Client: Which surface of the target, a cupin from Acidobacteriota, does this nanobody cover?

The target sequence is: MQNIEFIGTLELGGEISAVENKNARQLFNGVRRQIMEVTLSGEAVLPKHKAAEPITVLCLAGKGVFLAGEELQEEQILETGTLITLEANVPHEVIAKPGLRILVTKFKQDQS

The starting nanobody is: EVQLVESGGGLVQAGGSLRLSCVASGITFSDNPMAWYRQPPGNERDWVATIDDGSTSYADSVKGRFTVSRDNAKNTLYLQMNSLEPEDTATYYCWDGQYAIWGQGTLVTVSS

Predicted starting complex, target first:
């Protein structure tokens, strides 16, 4: 039985062009966690929303702002290497300034 | 070309039900994240619901009344809206997370 799944070696740093296509790609999806790579360019905004699961966000490249709370009153600047965590059901929004690539891990409950 | 087309809006009395559809074309249907947003008259666009790889999440104002679902065979995203209230009056938009595109919207009017 194989216990390690190699996902790949992620690129850190580098430029994010304002004309780059947006990409949301799933790097891994298992019973307990999902890993997504999200690219925002051209000062794109992921509008206010919330997830039922808690998440971590690691900034792989670029710069942006992570906003959280019912009124988006909490602010964290994202730059390469910034790592944050967010509890389930907390509204949040992500703003690229001007481009941002992040790794989002969503932590699922075991439903067995 | 990638397009999203919403349908199913209309006039309904409070307490009634509607099902909205969003048909995607120009892409191979997948488990990419998709969402519904709505824009009440004279207001900003608000998040309603998200479906992402079998996980769903909802704004507090619609939780328990609205259900988001997806039919891969028909390349269609759905929003089942029950127990409609006048506050649900808005133009409803489909959003695709992989390409960051919006549909043109479908109007829902809930009368008292």
């Amino acid at each position: 039985m194989q216990n390690i799944e190699f996902i790949g070696t992620l690129e850190l740093g580098g430029e994010i062009s304002a004309v780059e296509n947006k990409n949301a790609r799933q790097l891994f999806n298992g019973v307990r966690r999902q890993i997504m790579e999200v690219t925002l360019s051209g000062e794109a905004v992921l509008p206010k929303h919330k997830a039922a699961e808690p998440i971590t966000v690691l900034c792989l490249a670029g710069k942006g702002v992570f906003l959280a709370g019912e009124e988006l009153q909490e602010e964290q600047i994202l730059e390469t290497g910034t790592l944050i965590t967010l509890e389930a059901n907390v509204p949040h929004e992500v703003i690229a300034k001007p481009g941002l690539r992040i790794l989002v891990t969503k932590f699922k409950q075991d439903q067995s | 070309e990638v397009q999203l087309v919403e349908s199913g809006g209309g006039l309904v009395q409070a307490g009634g039900s509607l099902r909205l559809s969003c048909v995607a074309s120009g892409i191979t249907f997948s488990d990419n994240p998709m969402a519904w947003y709505r824009q009440p008259p004279g207001n900003e666009r608000d998040w309603v619901a998200t479906i992402d790889d079998g996980s769903t999440s909802y704004a507090d104002s619609v939780k328990g009344r609205f259900t988001v679902s997806r039919d891969n065979a028909k390349n269609t995203l759905y929003l089942q809206m029950n127990s409609l209230e006048p506050e649900d009056t808005a133009t409803y938009y489909c959003w695709d997370g992989q390409y960051a595109i919006w549909g043109q919207g479908t109007l829902v009017t809930v009368s008292s």

Consultant: Numbering each chain sequentially, it covers a strand surface that includes the target's A24, Q26, Q34, M36 and K106, plus the loop from L46 to E53. The nanobody uses CDR2, CDR3 and framework residues such as Y37 and W47. All structures and binding effects here are computed, not measured, and may be mistaken.

Client: What happens with S57A in CDR2 and Y99F in CDR3?

Consultant: Predicted affinity falls sharply. S57 hydrogen-bonds to the backbone of target K50 and rests against A51, while Y99 leans on target K22. Both mutations remove a hydroxyl, but the design has no reliable placement, and their effects cannot be separated.

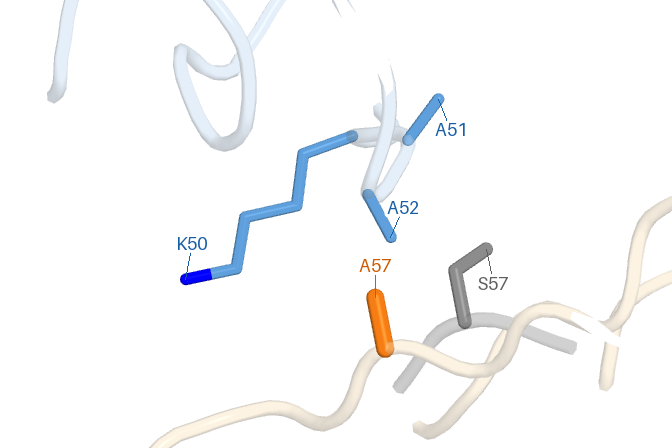
S57A beside target K50, A51 and A52, with the old side chain gray, the new one orange and target residues blue. Throughout, dashed lines are the polar contacts of just the one model drawn; the text goes by what most predictions agree on, which may be fewer bonds.

Client: And D53L, in CDR2?

Consultant: It is predicted to diminish binding greatly. D53 hydrogen-bonds to target N29 and forms a salt bridge with K108. Leucine can do neither, which may explain why no convincing complex emerges.

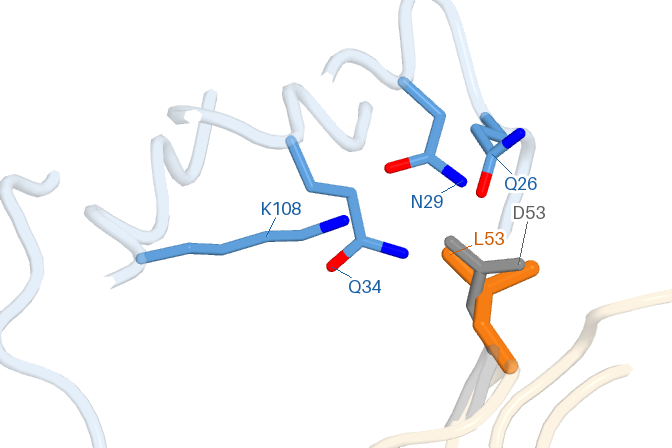
D53L overlaid on the earlier pose, near target N29 and K108.

Client: How does S55N fare in the same loop?

Consultant: It is predicted to be very harmful. S55 hydrogen-bonds to target E53. Asparagine can also donate a hydrogen bond, but its longer side chain may not fit, and the binding geometry becomes uncertain.

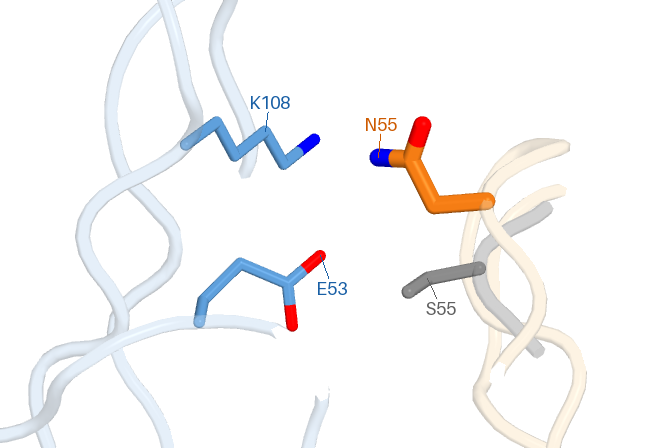
S55N near target E53 and K108.

Client: What about D52I, also in CDR2?

Consultant: Predicted affinity falls steeply. D52 makes a hydrogen bond to target Q34 and a salt bridge with K106. No dependable pose remains, plausibly because isoleucine offers nothing to these polar partners.

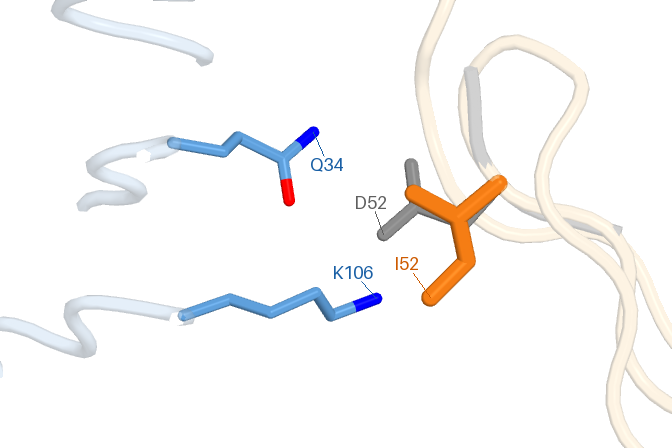
D52I overlaid on the earlier pose, near target Q34 and K106.

Client: Suppose S55T and S57Y come together?

Consultant: The pair is predicted to diminish binding severely. These serines hydrogen-bond to target E53 and the K50 backbone. The replacements keep hydroxyls but add bulk, so crowding is possible, though the uncertain structure implicates neither in particular.

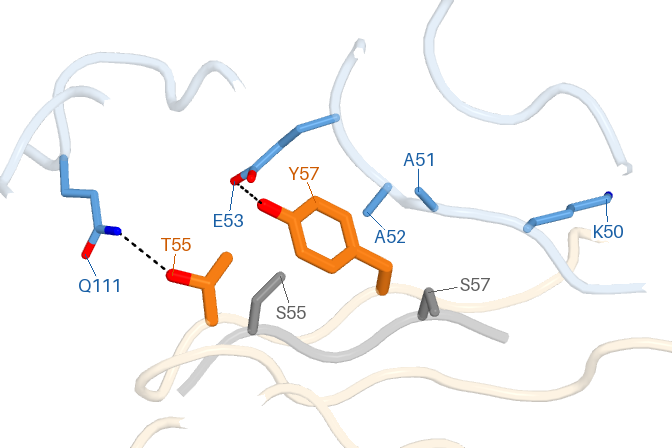
S55T and S57Y near target K50, A51, A52 and E53.

Client: And D53G with Y99S?

Consultant: Predicted affinity again falls a long way. Glycine removes the acid that meets target N29 and K108, and serine removes the ring against K22. The design cannot be placed with confidence, and either change could contribute.

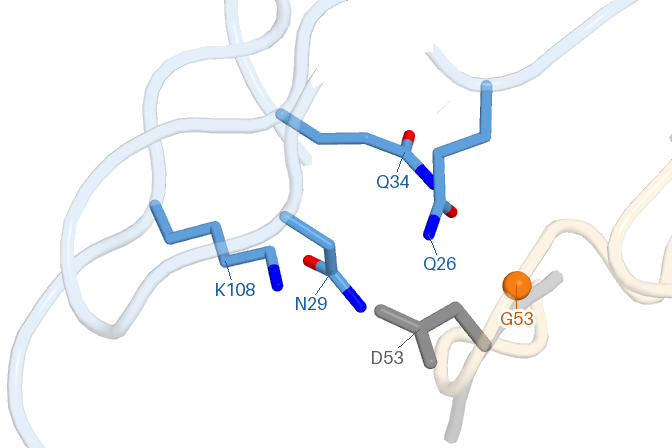
D53G near target N29 and K108.

Client: What does A100M do in CDR3?

Consultant: It is predicted to boost binding. Alanine reaches only target K22, whereas methionine also lies against N23 and L40. Its long, flexible, nonpolar side chain probably fills space that alanine leaves empty, even though the nanobody's Y99 loses its close contact with K22. This becomes the working design.

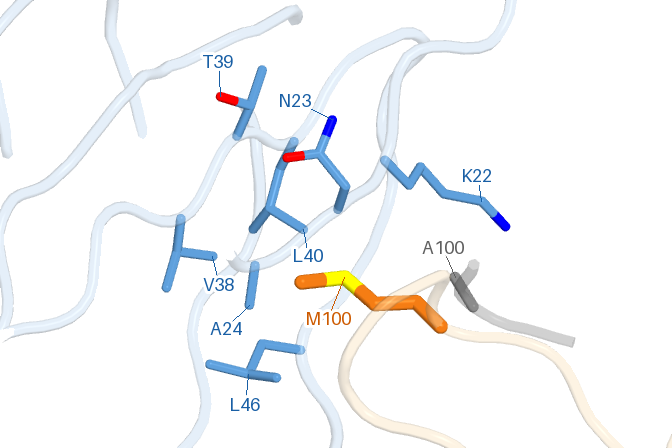
A100M among target K22, N23 and L40.

Client: How does Q98W, in CDR3, do on that background?

Consultant: Predicted affinity falls. Tryptophan keeps glutamine's backbone hydrogen bond with target A24 and adds packing against A24, Q26 and M36. Elsewhere, D52 loses its bond to target Q34, and S57 shifts its bond from the K50 backbone to that of A52. That rearrangement may cost more than the ring gains, so Q98 stays.

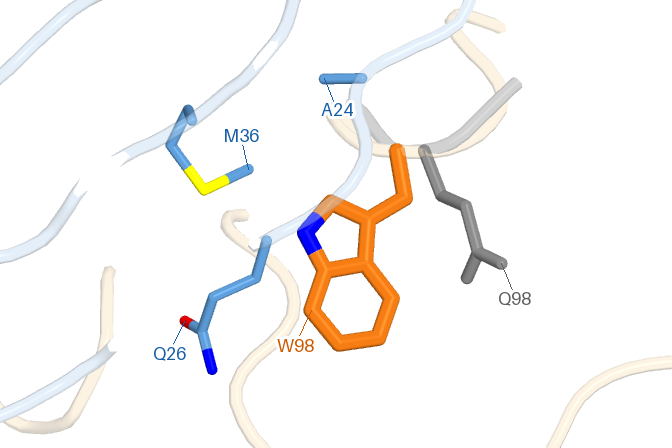
Q98W near target A24, Q26 and M36.

Client: And S55N, now that M100 is present?

Consultant: It is predicted to be very harmful here too. Replacing the serine that bonds to target E53 again leaves no trustworthy pose, so the added CDR3 packing apparently cannot compensate.

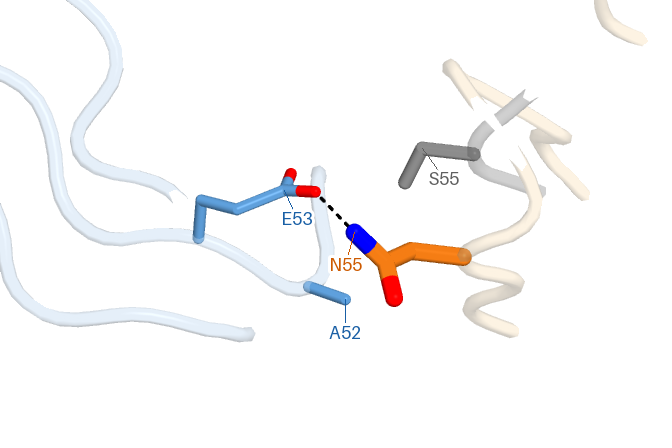
S55N near target A52 and E53.

Client: What about N32E, in CDR1?

Consultant: Predicted affinity falls heavily. N32 only grazes target A24, R25, Q26 and M36, yet with glutamate the complex is no longer well defined. Such faint contacts do not explain the loss, though a charge may be awkward near nonpolar A24 and M36.

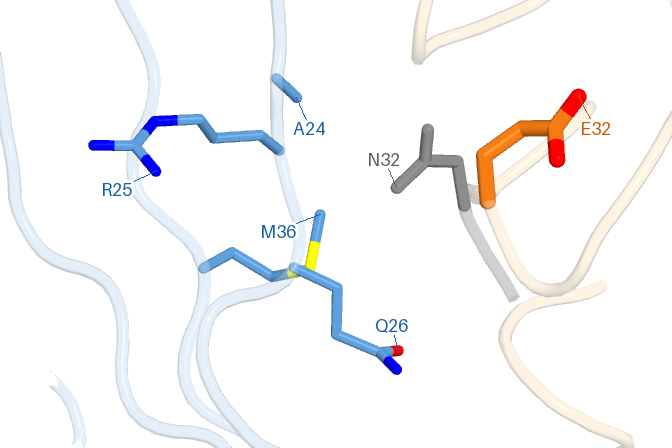
N32E overlaid on the earlier pose, near target A24, R25, Q26 and M36.

Client: How does S55A compare with the working design?

Consultant: It is predicted to diminish binding, though less drastically than asparagine does. Alanine lacks the hydroxyl that bonds to target E53 and makes no lasting target contact. Its small size may explain the milder penalty.

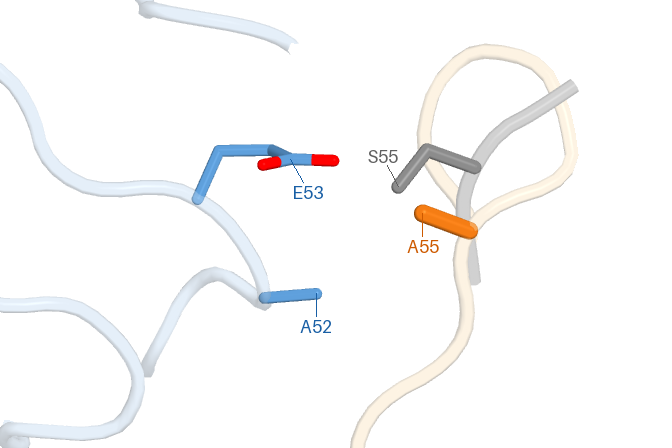
S55A near target A52 and E53.

Client: And N32I?

Consultant: It is predicted to be harmless, with no clear gain. Isoleucine trades asparagine's faint contacts for no consistent ones, while the nanobody's neighbouring P33 settles against target M36. The position seems to accept a nonpolar residue better than an acid. The working design keeps N32.

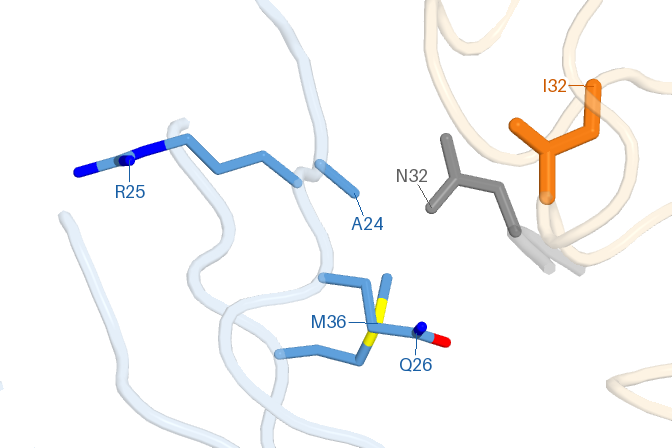
N32I near target A24, R25, Q26 and M36.

Client: What follows from D31T in CDR1 together with D53P?

Consultant: Predicted affinity falls drastically. D31 only brushes target Q26, whereas D53 engages N29 and K108. Proline removes that acid and restricts the backbone, making it the likelier culprit, but the pair gives no reliable structure and is not separated.

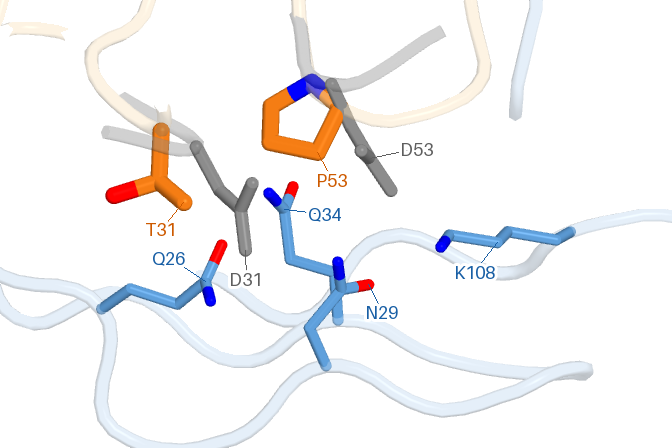
D31T and D53P overlaid on the earlier pose, near target Q26, N29 and K108.

Client: And D53G alone?

Consultant: It is predicted to diminish binding greatly. Glycine has no side chain to offer target N29 or K108, and the placement becomes uncertain. Since it adds no bulk, the missing acid or a looser loop is a likelier cause than crowding.

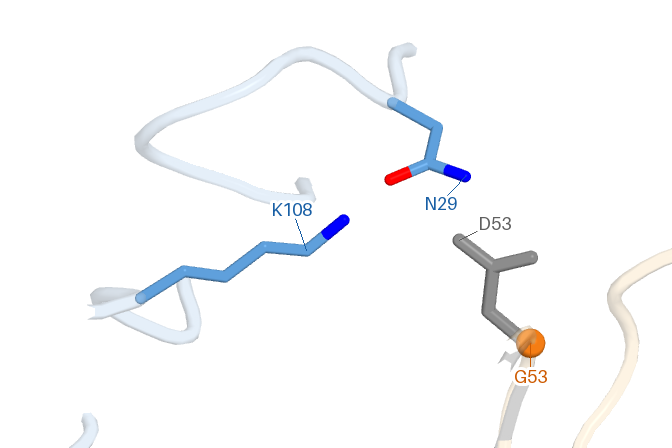
D53G overlaid on the earlier pose, near target N29 and K108.

Client: What does Y99P do?

Consultant: This mutation is predicted to be very harmful. Y99 now only skims target K22, so lost side-chain contact hardly accounts for the lack of a credible pose. Proline may distort the CDR3 backbone between Q98 and M100, both of which meet the target.

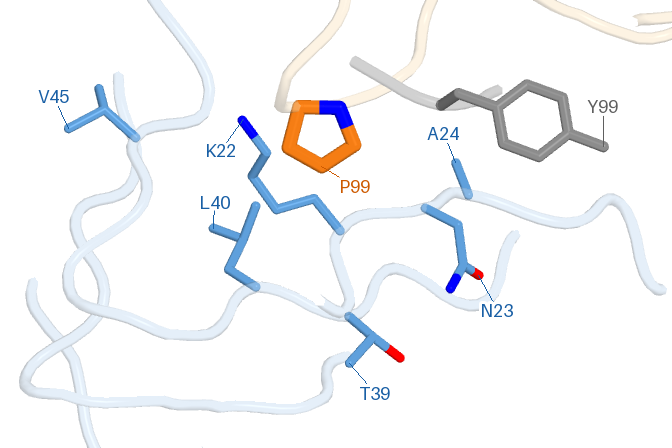
Y99P overlaid on the earlier pose, near target K22, N23 and A24.

Client: How about S57V with G97F in CDR3?

Consultant: Predicted affinity rises. Valine gives up serine's bond to the target K50 backbone but sits against K50 and A51. Where glycine only grazes target A24, phenylalanine nestles against L46 and H49, and the nanobody's W95 loses its L46 contact. Added nonpolar packing plausibly explains the gain, though neither mutation can be credited alone. Both enter the working design.

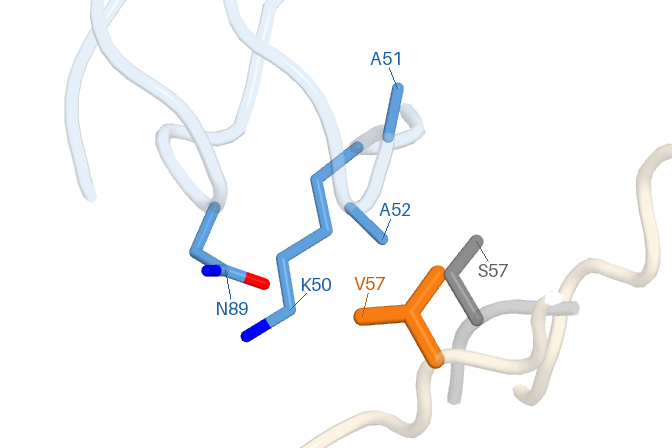
S57V near target K50, A51 and A52.

Client: What happens with D53E?

Consultant: Predicted affinity is essentially unchanged. Glutamate keeps the salt bridge with target K108 and adds a hydrogen bond to N29, which D53 lacks in this working design. V57 gains contact with target A52, while S55 loses its bond to E53. Retaining the charge probably explains the tolerance, but D53 stays.

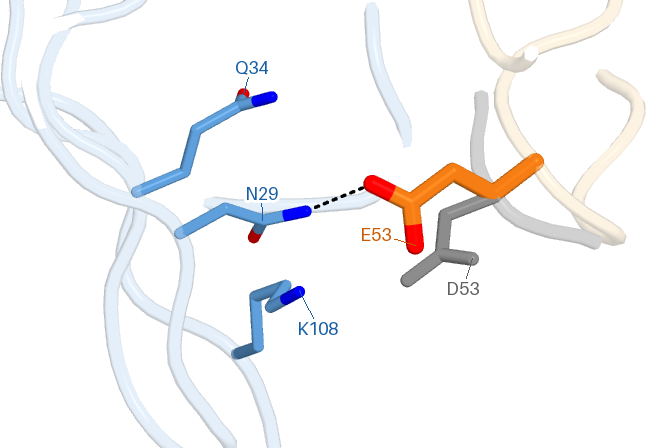
D53E near target N29, Q34 and K108.

Client: And Q98W, with V57 and F97 in place?

Consultant: Here it is predicted to boost binding. Tryptophan again preserves the backbone bond with target A24 and covers A24, Q26 and M36. V57 gains contact with target A52, although the D53 bridge to K108 and the S55 bond to E53 disappear. Perhaps valine, having no side-chain hydrogen bond to maintain, accommodates the shift better than serine, but F97 could matter too. W98 joins the working design.

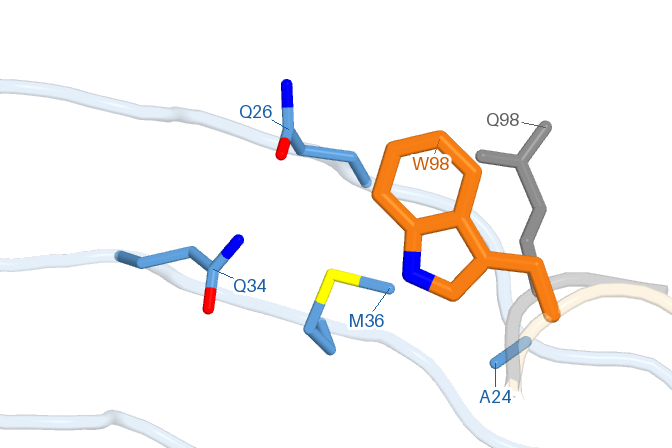
Q98W near target A24, Q26, Q34 and M36.

Client: What about Y99I?

Consultant: It is predicted to be harmless but no more helpful than tyrosine. Both make only glancing contact with target K22, suggesting that the ring contributes little here and that proline's problem lies in the backbone. Y99 stays.

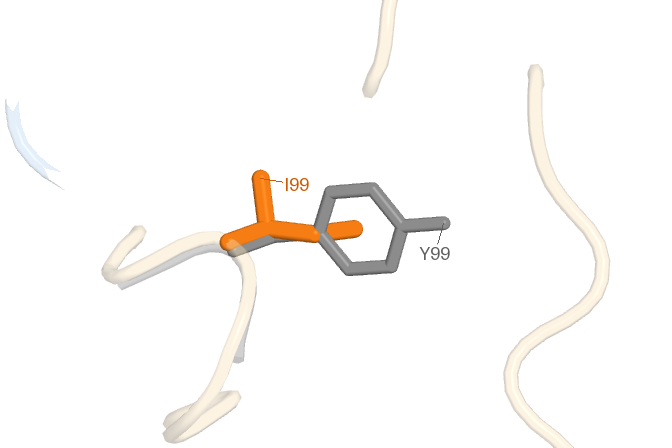
Y99I, with no target residue close enough to be drawn.

Client: Which design comes out best overall?

Consultant: The one carrying S57V, G97F, Q98W and A100M, whose predicted affinity is far above that of the start, with a confidently modelled interface.

Its sequence is: EVQLVESGGGLVQAGGSLRLSCVASGITFSDNPMAWYRQPPGNERDWVATIDDGSTVYADSVKGRFTVSRDNAKNTLYLQMNSLEPEDTATYYCWDFWYMIWGQGTLVTVSS

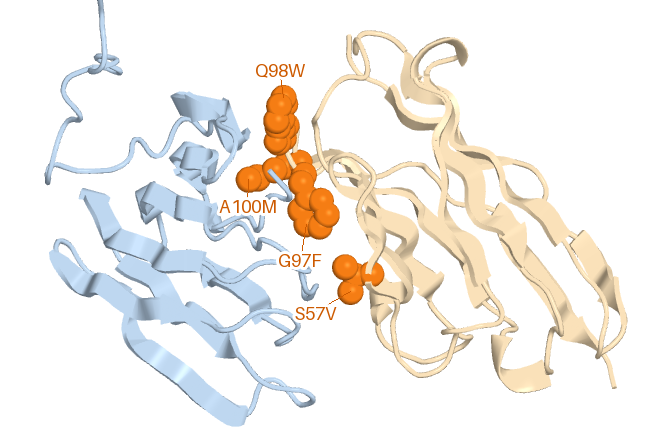
The final complex, with the target pale blue, the nanobody pale orange and the mutated side chains as orange spheres.

Client: So what does this target want from a binder?

Consultant: The predictions favor large, mostly nonpolar CDR3 side chains: M100 against target K22, N23 and L40, F97 against L46 and H49, and W98 over A24, Q26 and M36, with its backbone bonded to A24. W98 is favored only once V57 and F97 are present, with the compact valine lying along target K50 to A52. Around target P47 to K50, the nanobody's aromatic Y37, W47, W95 and W102 supply further packing, though none is varied.

In CDR2, the predictions favor keeping D52 opposite target K106, an acid at 53 and serine at 55. The latter two lose their polar contacts in the final model, so their importance there is less certain. The changes to avoid are nonpolar replacements at 52 or 53, glycine at 53, asparagine or alanine at 55, glutamate at 32 and proline at 99. A mutation's predicted value depends on the rest of the interface, so it is worth reassessing when other positions change.